The target is a YARHG domain-containing protein.

Target sequence: MNKLKQILIFSTTFACSALSVAQIPQISASWTGLYNDEQKISLFFQQKGTDITGYSLLNGKQTHFKGKIQQTDLNYTLSLNEIGQGADVGKFILDYKNNTMPIDAQWLSAAKTVKPKFFSLSSQQCKYAKGQGEFPDASSRLLKDADLQVPLGQLQYMRNEIYARHGYAFQNKKWAITFSQNDWYMPCYTNVDTRLTKIEKENVKRIKLVEPYAKDLDWGR

The site is largely helical. Target residues L148, L209, V210, Y213, L217 and W219 offer nonpolar surface, alongside charged residues such as K144, D145, E202, K205, R206 and D216.

Starting minibinder: SELEDALREQGFSEEQVDEFMIRLMILEGFFRKFAAGPPNEEVEKIREAYEEAMEQAAEGKLTPEEALKILDQLIKRIHPVYKRQ

Structure prediction before any mutation:
């Protein structure tokens, strides 16, 4: 609906050209992509007209921001200022087209000596990644002794994969990078303990019981 | 397995059978690792206590809770043996 149409509402007989105003799009609430080509960052938006608020998740840290969406030619630009103090805060500049296309993103540090970061974001929902990963059985059934006769690295991977299926935003950079290589993984929450099922909690307990001994044991394999 | 079936017949729940088998795996692995090395008095004491507990469990002389507690205590004893080698 254009602005001239509003003027016509107050006039019963005049032909007023309808003003066409491009409607600001409704942006998907959640986006993720590889930051520094190695680990996923997630951005979460709350939109009220042209006003955008929300937060990012990176390295298990939640950083809030606020800003605006504005039309730029045929696309839209989001300008989002991180809330906080110190050298680690900055600004996101997002080149948005629509919800099915990637966002071209920049992060500009408040510290002029820090180089801009460039990355791409894709729309993705925070969903339990049921059946995904290398060891989906660790989330769907109780693990028995035979399932646990594996190397330490695999035990650790199985345990962390349970958390990854729930969208845990890993503080441990090794695990953040590891699971970021999977399309099904999206960091969504800084704590998922209450999201784990009874089966998953028991399996985490069972895996942790074996881990201290796995490095020194000969499993005969 | 036959052992798992025997534990069920002694009143172990499915979860308690699983917990027993996992602890058994840890202890049997420990005994295999130290079987090829020089004699170790603490390893032999742990083995003797382990064999006694297994016999008592097979005879139905231990509740599931008692059996699991004994296995947990034995596992606590293997941990320092690993660290001191």

This 85-residue binder meets the site with its second and fourth helices, and every residue numbered above 85 belongs to the target. Each design mutates the incumbent, the best design so far, and is compared with it. All structures and binding outcomes here come from calculation, not measurement.

## Design 1: I22W

Q: What does tryptophan do at binder position 22?

A: I22W sends computed binding sharply down. The isoleucine nestles against target D145, L148 and R206, whereas the mutant has no reliable predicted pose. The indole is probably too bulky for that space.

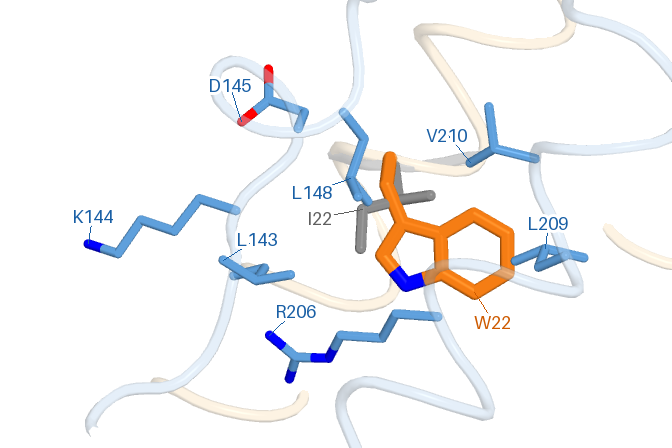
I22W laid onto the incumbent's pose, with the old side chain gray, the new one orange and target residues, including D145, L148 and R206, blue. Each close-up shows one of several predicted models, with close polar atoms joined by dashes; the discussion ignores those that don't recur across predictions.

## Design 2: E19L and R32M

Q: What if two charged binder residues become nonpolar?

A: The calculation strongly disfavors E19L with R32M. E19 sits near the like charge of target E202, and R32 only grazes D218. Removing a repulsion sounds helpful, yet no convincing complex emerges, and the old contacts do not explain why.

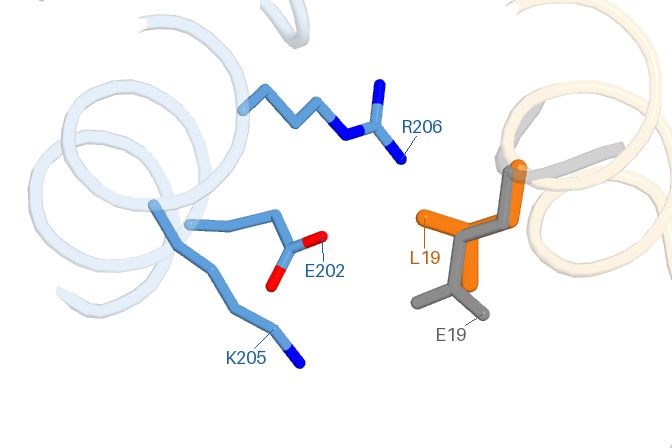
E19L laid onto the incumbent's pose near target E202, K205 and R206.

## Design 3: H79Y and Y82W

Q: How do larger rings fare on helix 4?

A: H79Y with Y82W leaves computed binding about level. Y79 keeps the contact with target Y213 and adds P212. W82 retains Y213 and D216, reaches W219 and hydrogen-bonds to D216. Extra contacts need not improve a prediction, and the incumbent stays.

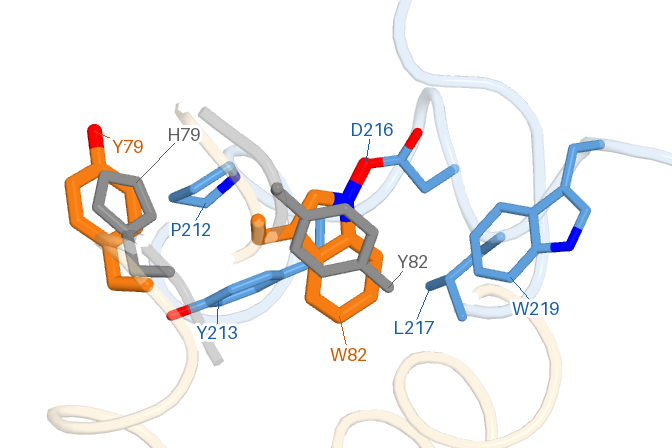
H79Y and Y82W beside target P212, Y213, D216 and W219.

## Design 4: I22V

Q: What happens when position 22 loses one carbon?

A: Computed binding falls steeply with I22V. Valine still touches target D145 and L148 but no longer reaches R206, suggesting that isoleucine's full length matters.

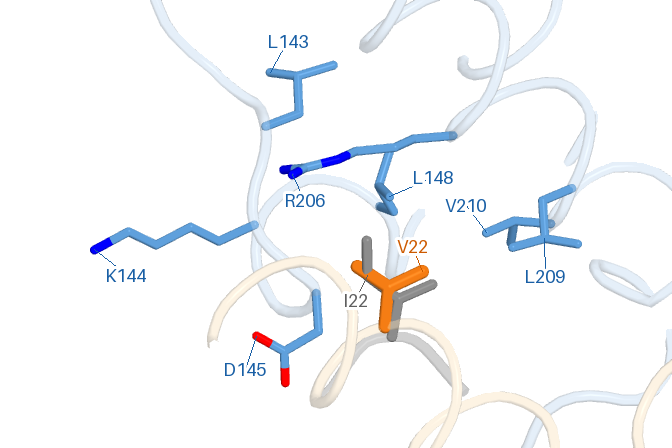
I22V among target D145, L148 and R206.

## Design 5: E15I and E51Q

Q: What comes of replacing two binder glutamates?

A: E15I with E51Q makes little difference to computed binding and is not kept. Isoleucine removes a negative charge near target E202 but merely brushes L142, E202 and R206. Position 51, on helix 3, has no lasting target contact either way.

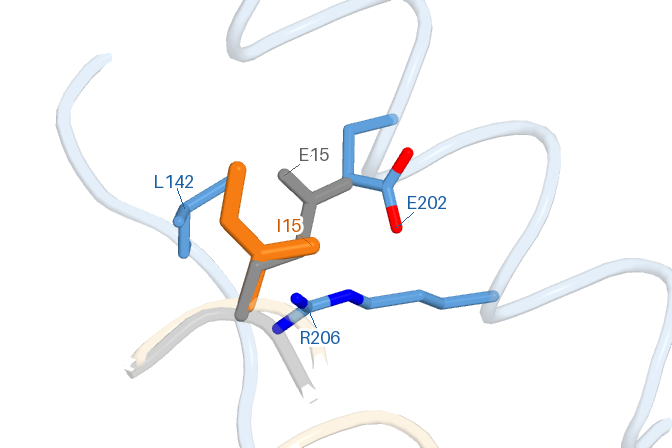
E15I near target L142, E202 and R206.

## Design 6: I26Q and G29V

Q: How does helix 2 take a glutamine and a valine?

A: I26Q with G29V is heavily disfavored by the calculation. I26 rests on target L209, V210 and Y213, while G29 skims L217. The mutant cannot be placed with confidence, perhaps because an amide suits that greasy patch poorly or because valine crowds its neighbors.

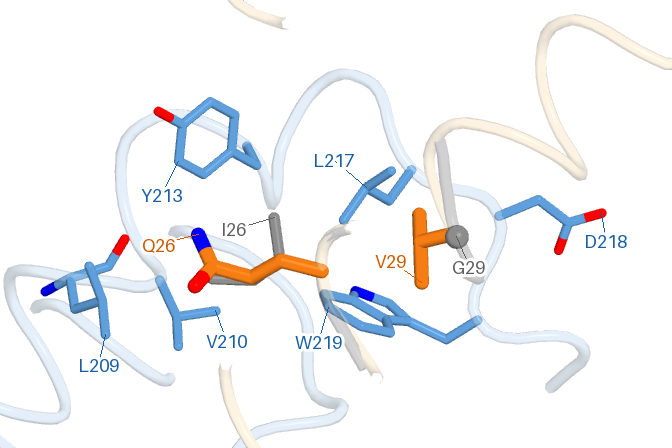
I26Q and G29V laid onto the incumbent's pose near target V210, Y213 and L217.

## Design 7: D18P and M21S

Q: What do proline and serine do early in helix 2?

A: With D18P and M21S, computed binding goes down. P18 still lies against target K144 and R206, and S21 against D145, but the salt bridge from D18 to R206 is gone. A new hydrogen bond from the binder's E15 backbone to R206 apparently does not compensate. Proline may also strain the helix.

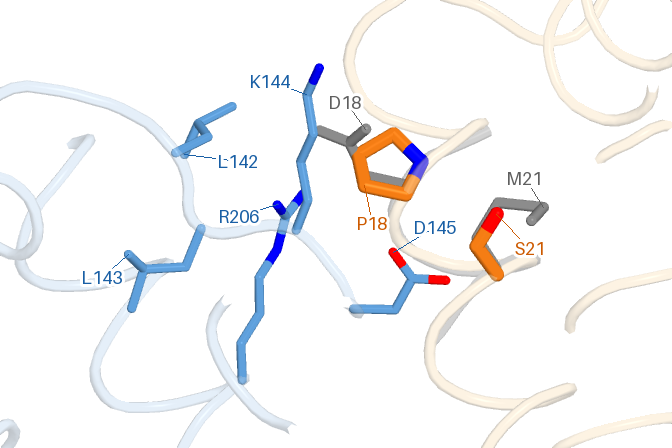
D18P and M21S facing target K144, D145 and R206.

## Design 8: Y82R

Q: How does arginine compare with tyrosine at position 82?

A: Y82R lowers computed binding greatly. Tyrosine leans on target Y213 and D216. Arginine could in principle pair with that aspartate, but no dependable pose results, so the ring seems more useful than a charge.

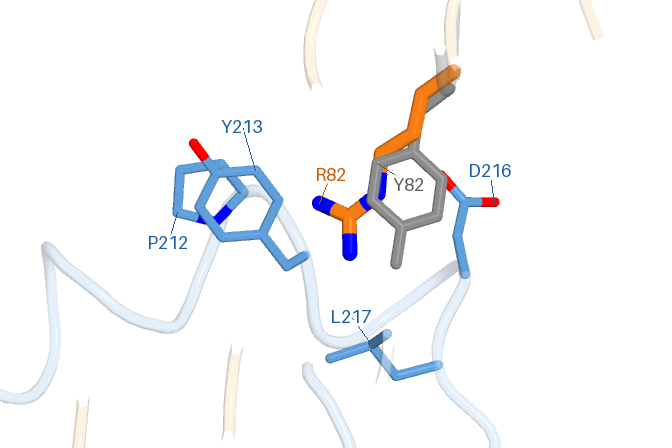
Y82R laid onto the incumbent's pose beside target Y213 and D216.

## Design 9: I75W and I78Y

Q: What if two isoleucines on helix 4 turn aromatic?

A: The calculation puts I75W with I78Y far behind the incumbent. Both isoleucines touch target Y213, and the mutant's placement is uncertain. Large rings may overcrowd that tyrosine, though either mutation could be responsible.

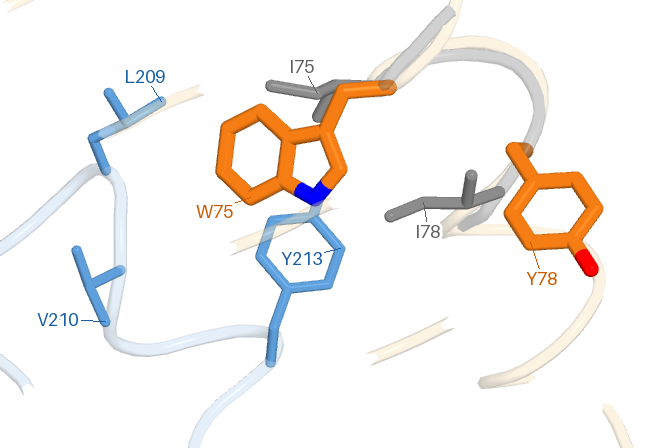
I75W and I78Y laid onto the incumbent's pose around target Y213.

## Design 10: R23M and K33N

Q: What follows from removing two positive charges on helix 2?

A: R23M with K33N brings a large drop in computed binding. R23 lies on target L209 and K33 on D216, whereas M23 only grazes Y213, and N33 brushes W219 and G220. The binder shifts, and its D18 trades a salt bridge with R206 for one with K205. One or both original residues may hold the helix in register.

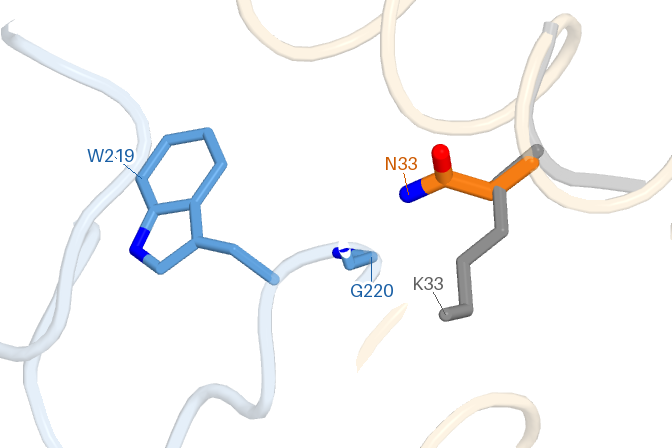
K33N near target W219 and G220, with the old binder laid onto the new pose.

## Design 11: I22Y

Q: How does tyrosine fare at position 22?

A: I22Y is strongly disfavored by the calculation. Isoleucine's fit against target D145, L148 and R206 gives way to an uncertain pose. A hydroxyl can bond with charged neighbors, but the rigid ring probably does not fit.

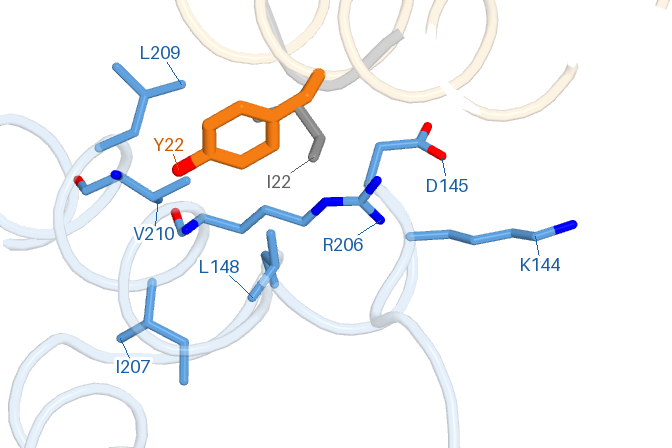
I22Y laid onto the incumbent's pose among target D145, L148 and R206.

## Design 12: I26S and H79R

Q: What about a polar substitution on each contacting helix?

A: Computed binding plunges for I26S with H79R. Both original residues meet target Y213, with I26 also covering L209 and V210, and the mutant finds no trustworthy pose. Serine may leave that patch uncovered, though arginine's share is unknown.

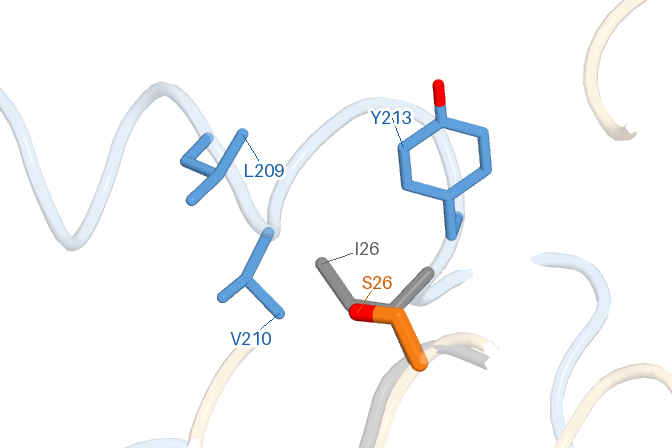
I26S laid onto the incumbent's pose against target L209, V210 and Y213.

## Design 13: I22R and I75W

Q: What if arginine and tryptophan replace two interface isoleucines?

A: I22R with I75W takes computed binding far down. No clear pose replaces the packing of I22 on target D145, L148 and R206, or of I75 on Y213. Arginine might be repelled by R206, and both newcomers add bulk.

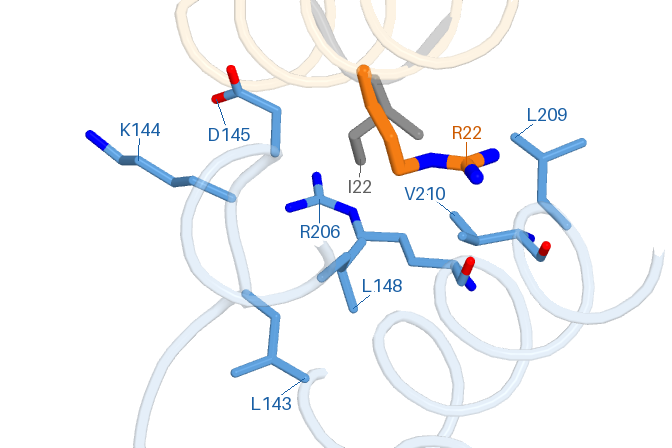
I22R laid onto the incumbent's pose near target D145, L148 and R206.

## Design 14: I22F and K33R

Q: How do mutations that preserve hydrophobicity and charge behave?

A: The calculation disfavors I22F with K33R by a wide margin. I22 contacts target D145, L148 and R206, and K33 contacts D216, but the mutant has no credible docked arrangement. The other aromatics at position 22 make phenylalanine the likelier cause.

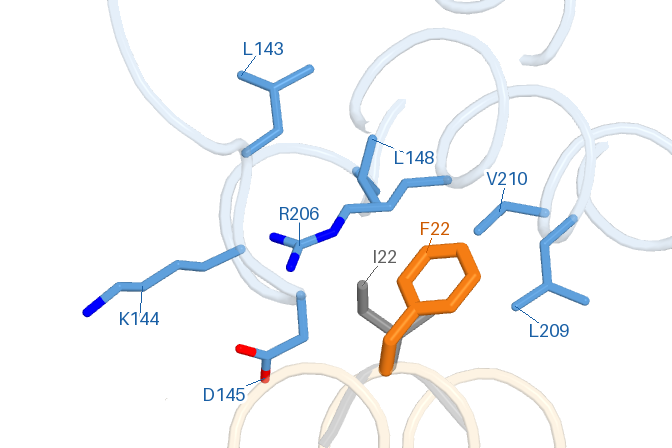
I22F laid onto the incumbent's pose beside target D145, L148 and R206.

## Design 15: G29A

Q: What does a methyl group do at position 29?

A: G29A raises computed binding and becomes the incumbent. Glycine hardly reaches target L217, while alanine settles against L217 and W219. Binder K33 moves from D216 to L217, and R32 hydrogen-bonds to the D218 backbone. The methyl plausibly fills a small gap and steadies the helix.

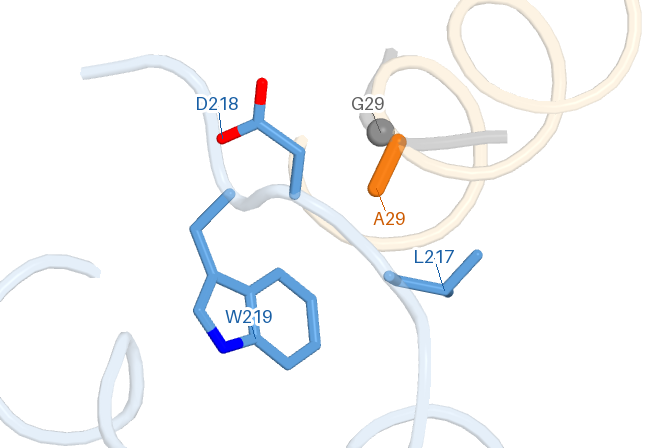
G29A beside target L217, D218 and W219.

## Design 16: M21K and Y82F

Q: What happens with a charge added at 21 and a hydroxyl removed at 82?

A: M21K with Y82F is favored by the calculation, and both join G29A in the incumbent. Lysine keeps methionine's contact with target D145 and adds a salt bridge to it. The ring at 82 exchanges Y213 for D216 while staying on L217. Binder H79 comes to rest on Y213, and R32 loses its hydrogen bond. Charge pairing is an appealing explanation, but neither mutation is tested alone.

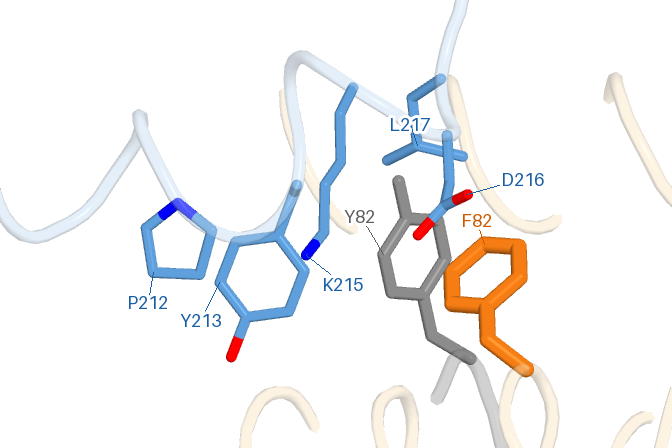
Y82F near target Y213, D216 and L217.

## Design 17: E15I and I78L

Q: How does isoleucine at 15 combine with leucine at 78?

A: Computed binding goes up with E15I and I78L, and both are carried forward. I15 packs against target E202, where glutamate presents a like charge, while L78 gives up steady contact with Y213. Elsewhere, binder E19 forms a salt bridge with K205, I22 reaches L209 and F30 meets Y213, although some contacts lapse, including A29 with W219. Relieved repulsion may contribute, but E15I also appears in design 5 without a gain, so its partner or the earlier mutations may matter.

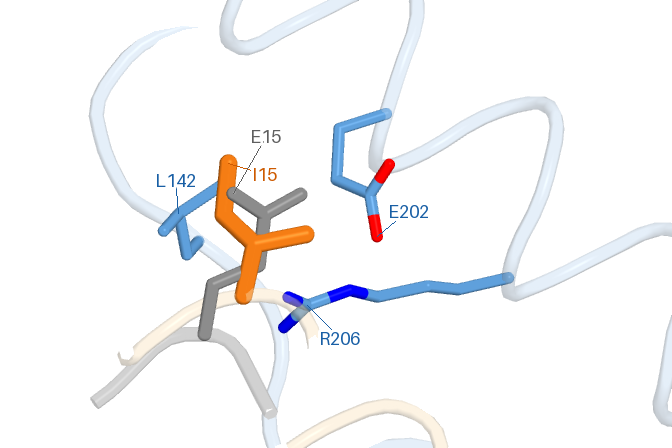
E15I facing target L142, E202 and R206.

## Design 18: I26E

Q: What does glutamate do at position 26?

A: I26E cuts computed binding severely, and the incumbent stands. Isoleucine sits on target V210 and Y213, while the mutant has no well-defined pose. Burying a carboxylate against nonpolar surface is probably costly.

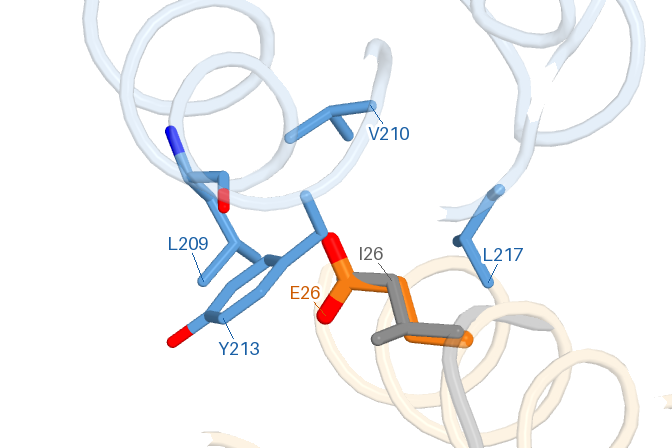
I26E laid onto the incumbent's pose near target L209, V210 and Y213.

## What the target wants

The overall best is design 17, carrying E15I, M21K, G29A, I78L and Y82F. Its computed binding is far above that of the start, and its interface is confidently predicted.

Final sequence: SELEDALREQGFSEIQVDEFKIRLMILEAFFRKFAAGPPNEEVEKIREAYEEAMEQAAEGKLTPEEALKILDQLIKRLHPVFKRQ

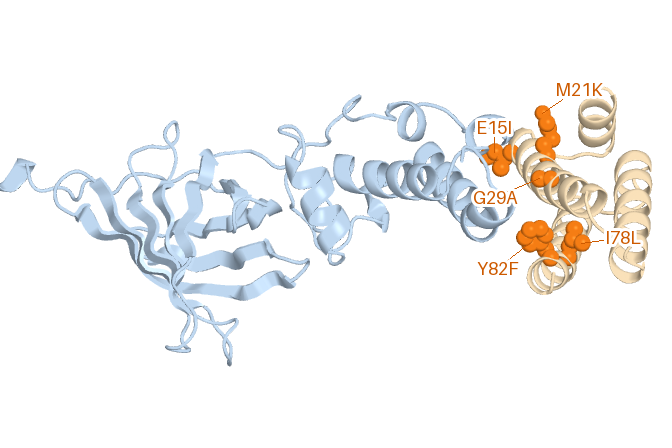
The final complex, with the target pale blue, the binder pale orange and side chains that differ from the start as orange spheres.

The predictions favor a closely fitted nonpolar center on binder helix 2: isoleucine at 22 against target L148, R206 and L209, isoleucine at 26 against V210 and Y213, and a small alanine at 29 against L217. Binder M25 and F30 extend this surface. On helix 4, I75 and H79 flank target Y213, and position 82 appears to want an aromatic ring.

Around that center, the favored design matches charges, pairing binder D18 with target K144 and R206, E19 with K205, K21 with D145, and K83 with D216. It also puts an uncharged residue at 15 beside E202 and retains R23 and K33.

The calculations argue against shrinking or enlarging residue 22, making 26 polar, or placing arginine at 82. On the weaker evidence of paired mutations, they also discourage bulky rings at 75 and 78 and giving up the salt bridge at 18.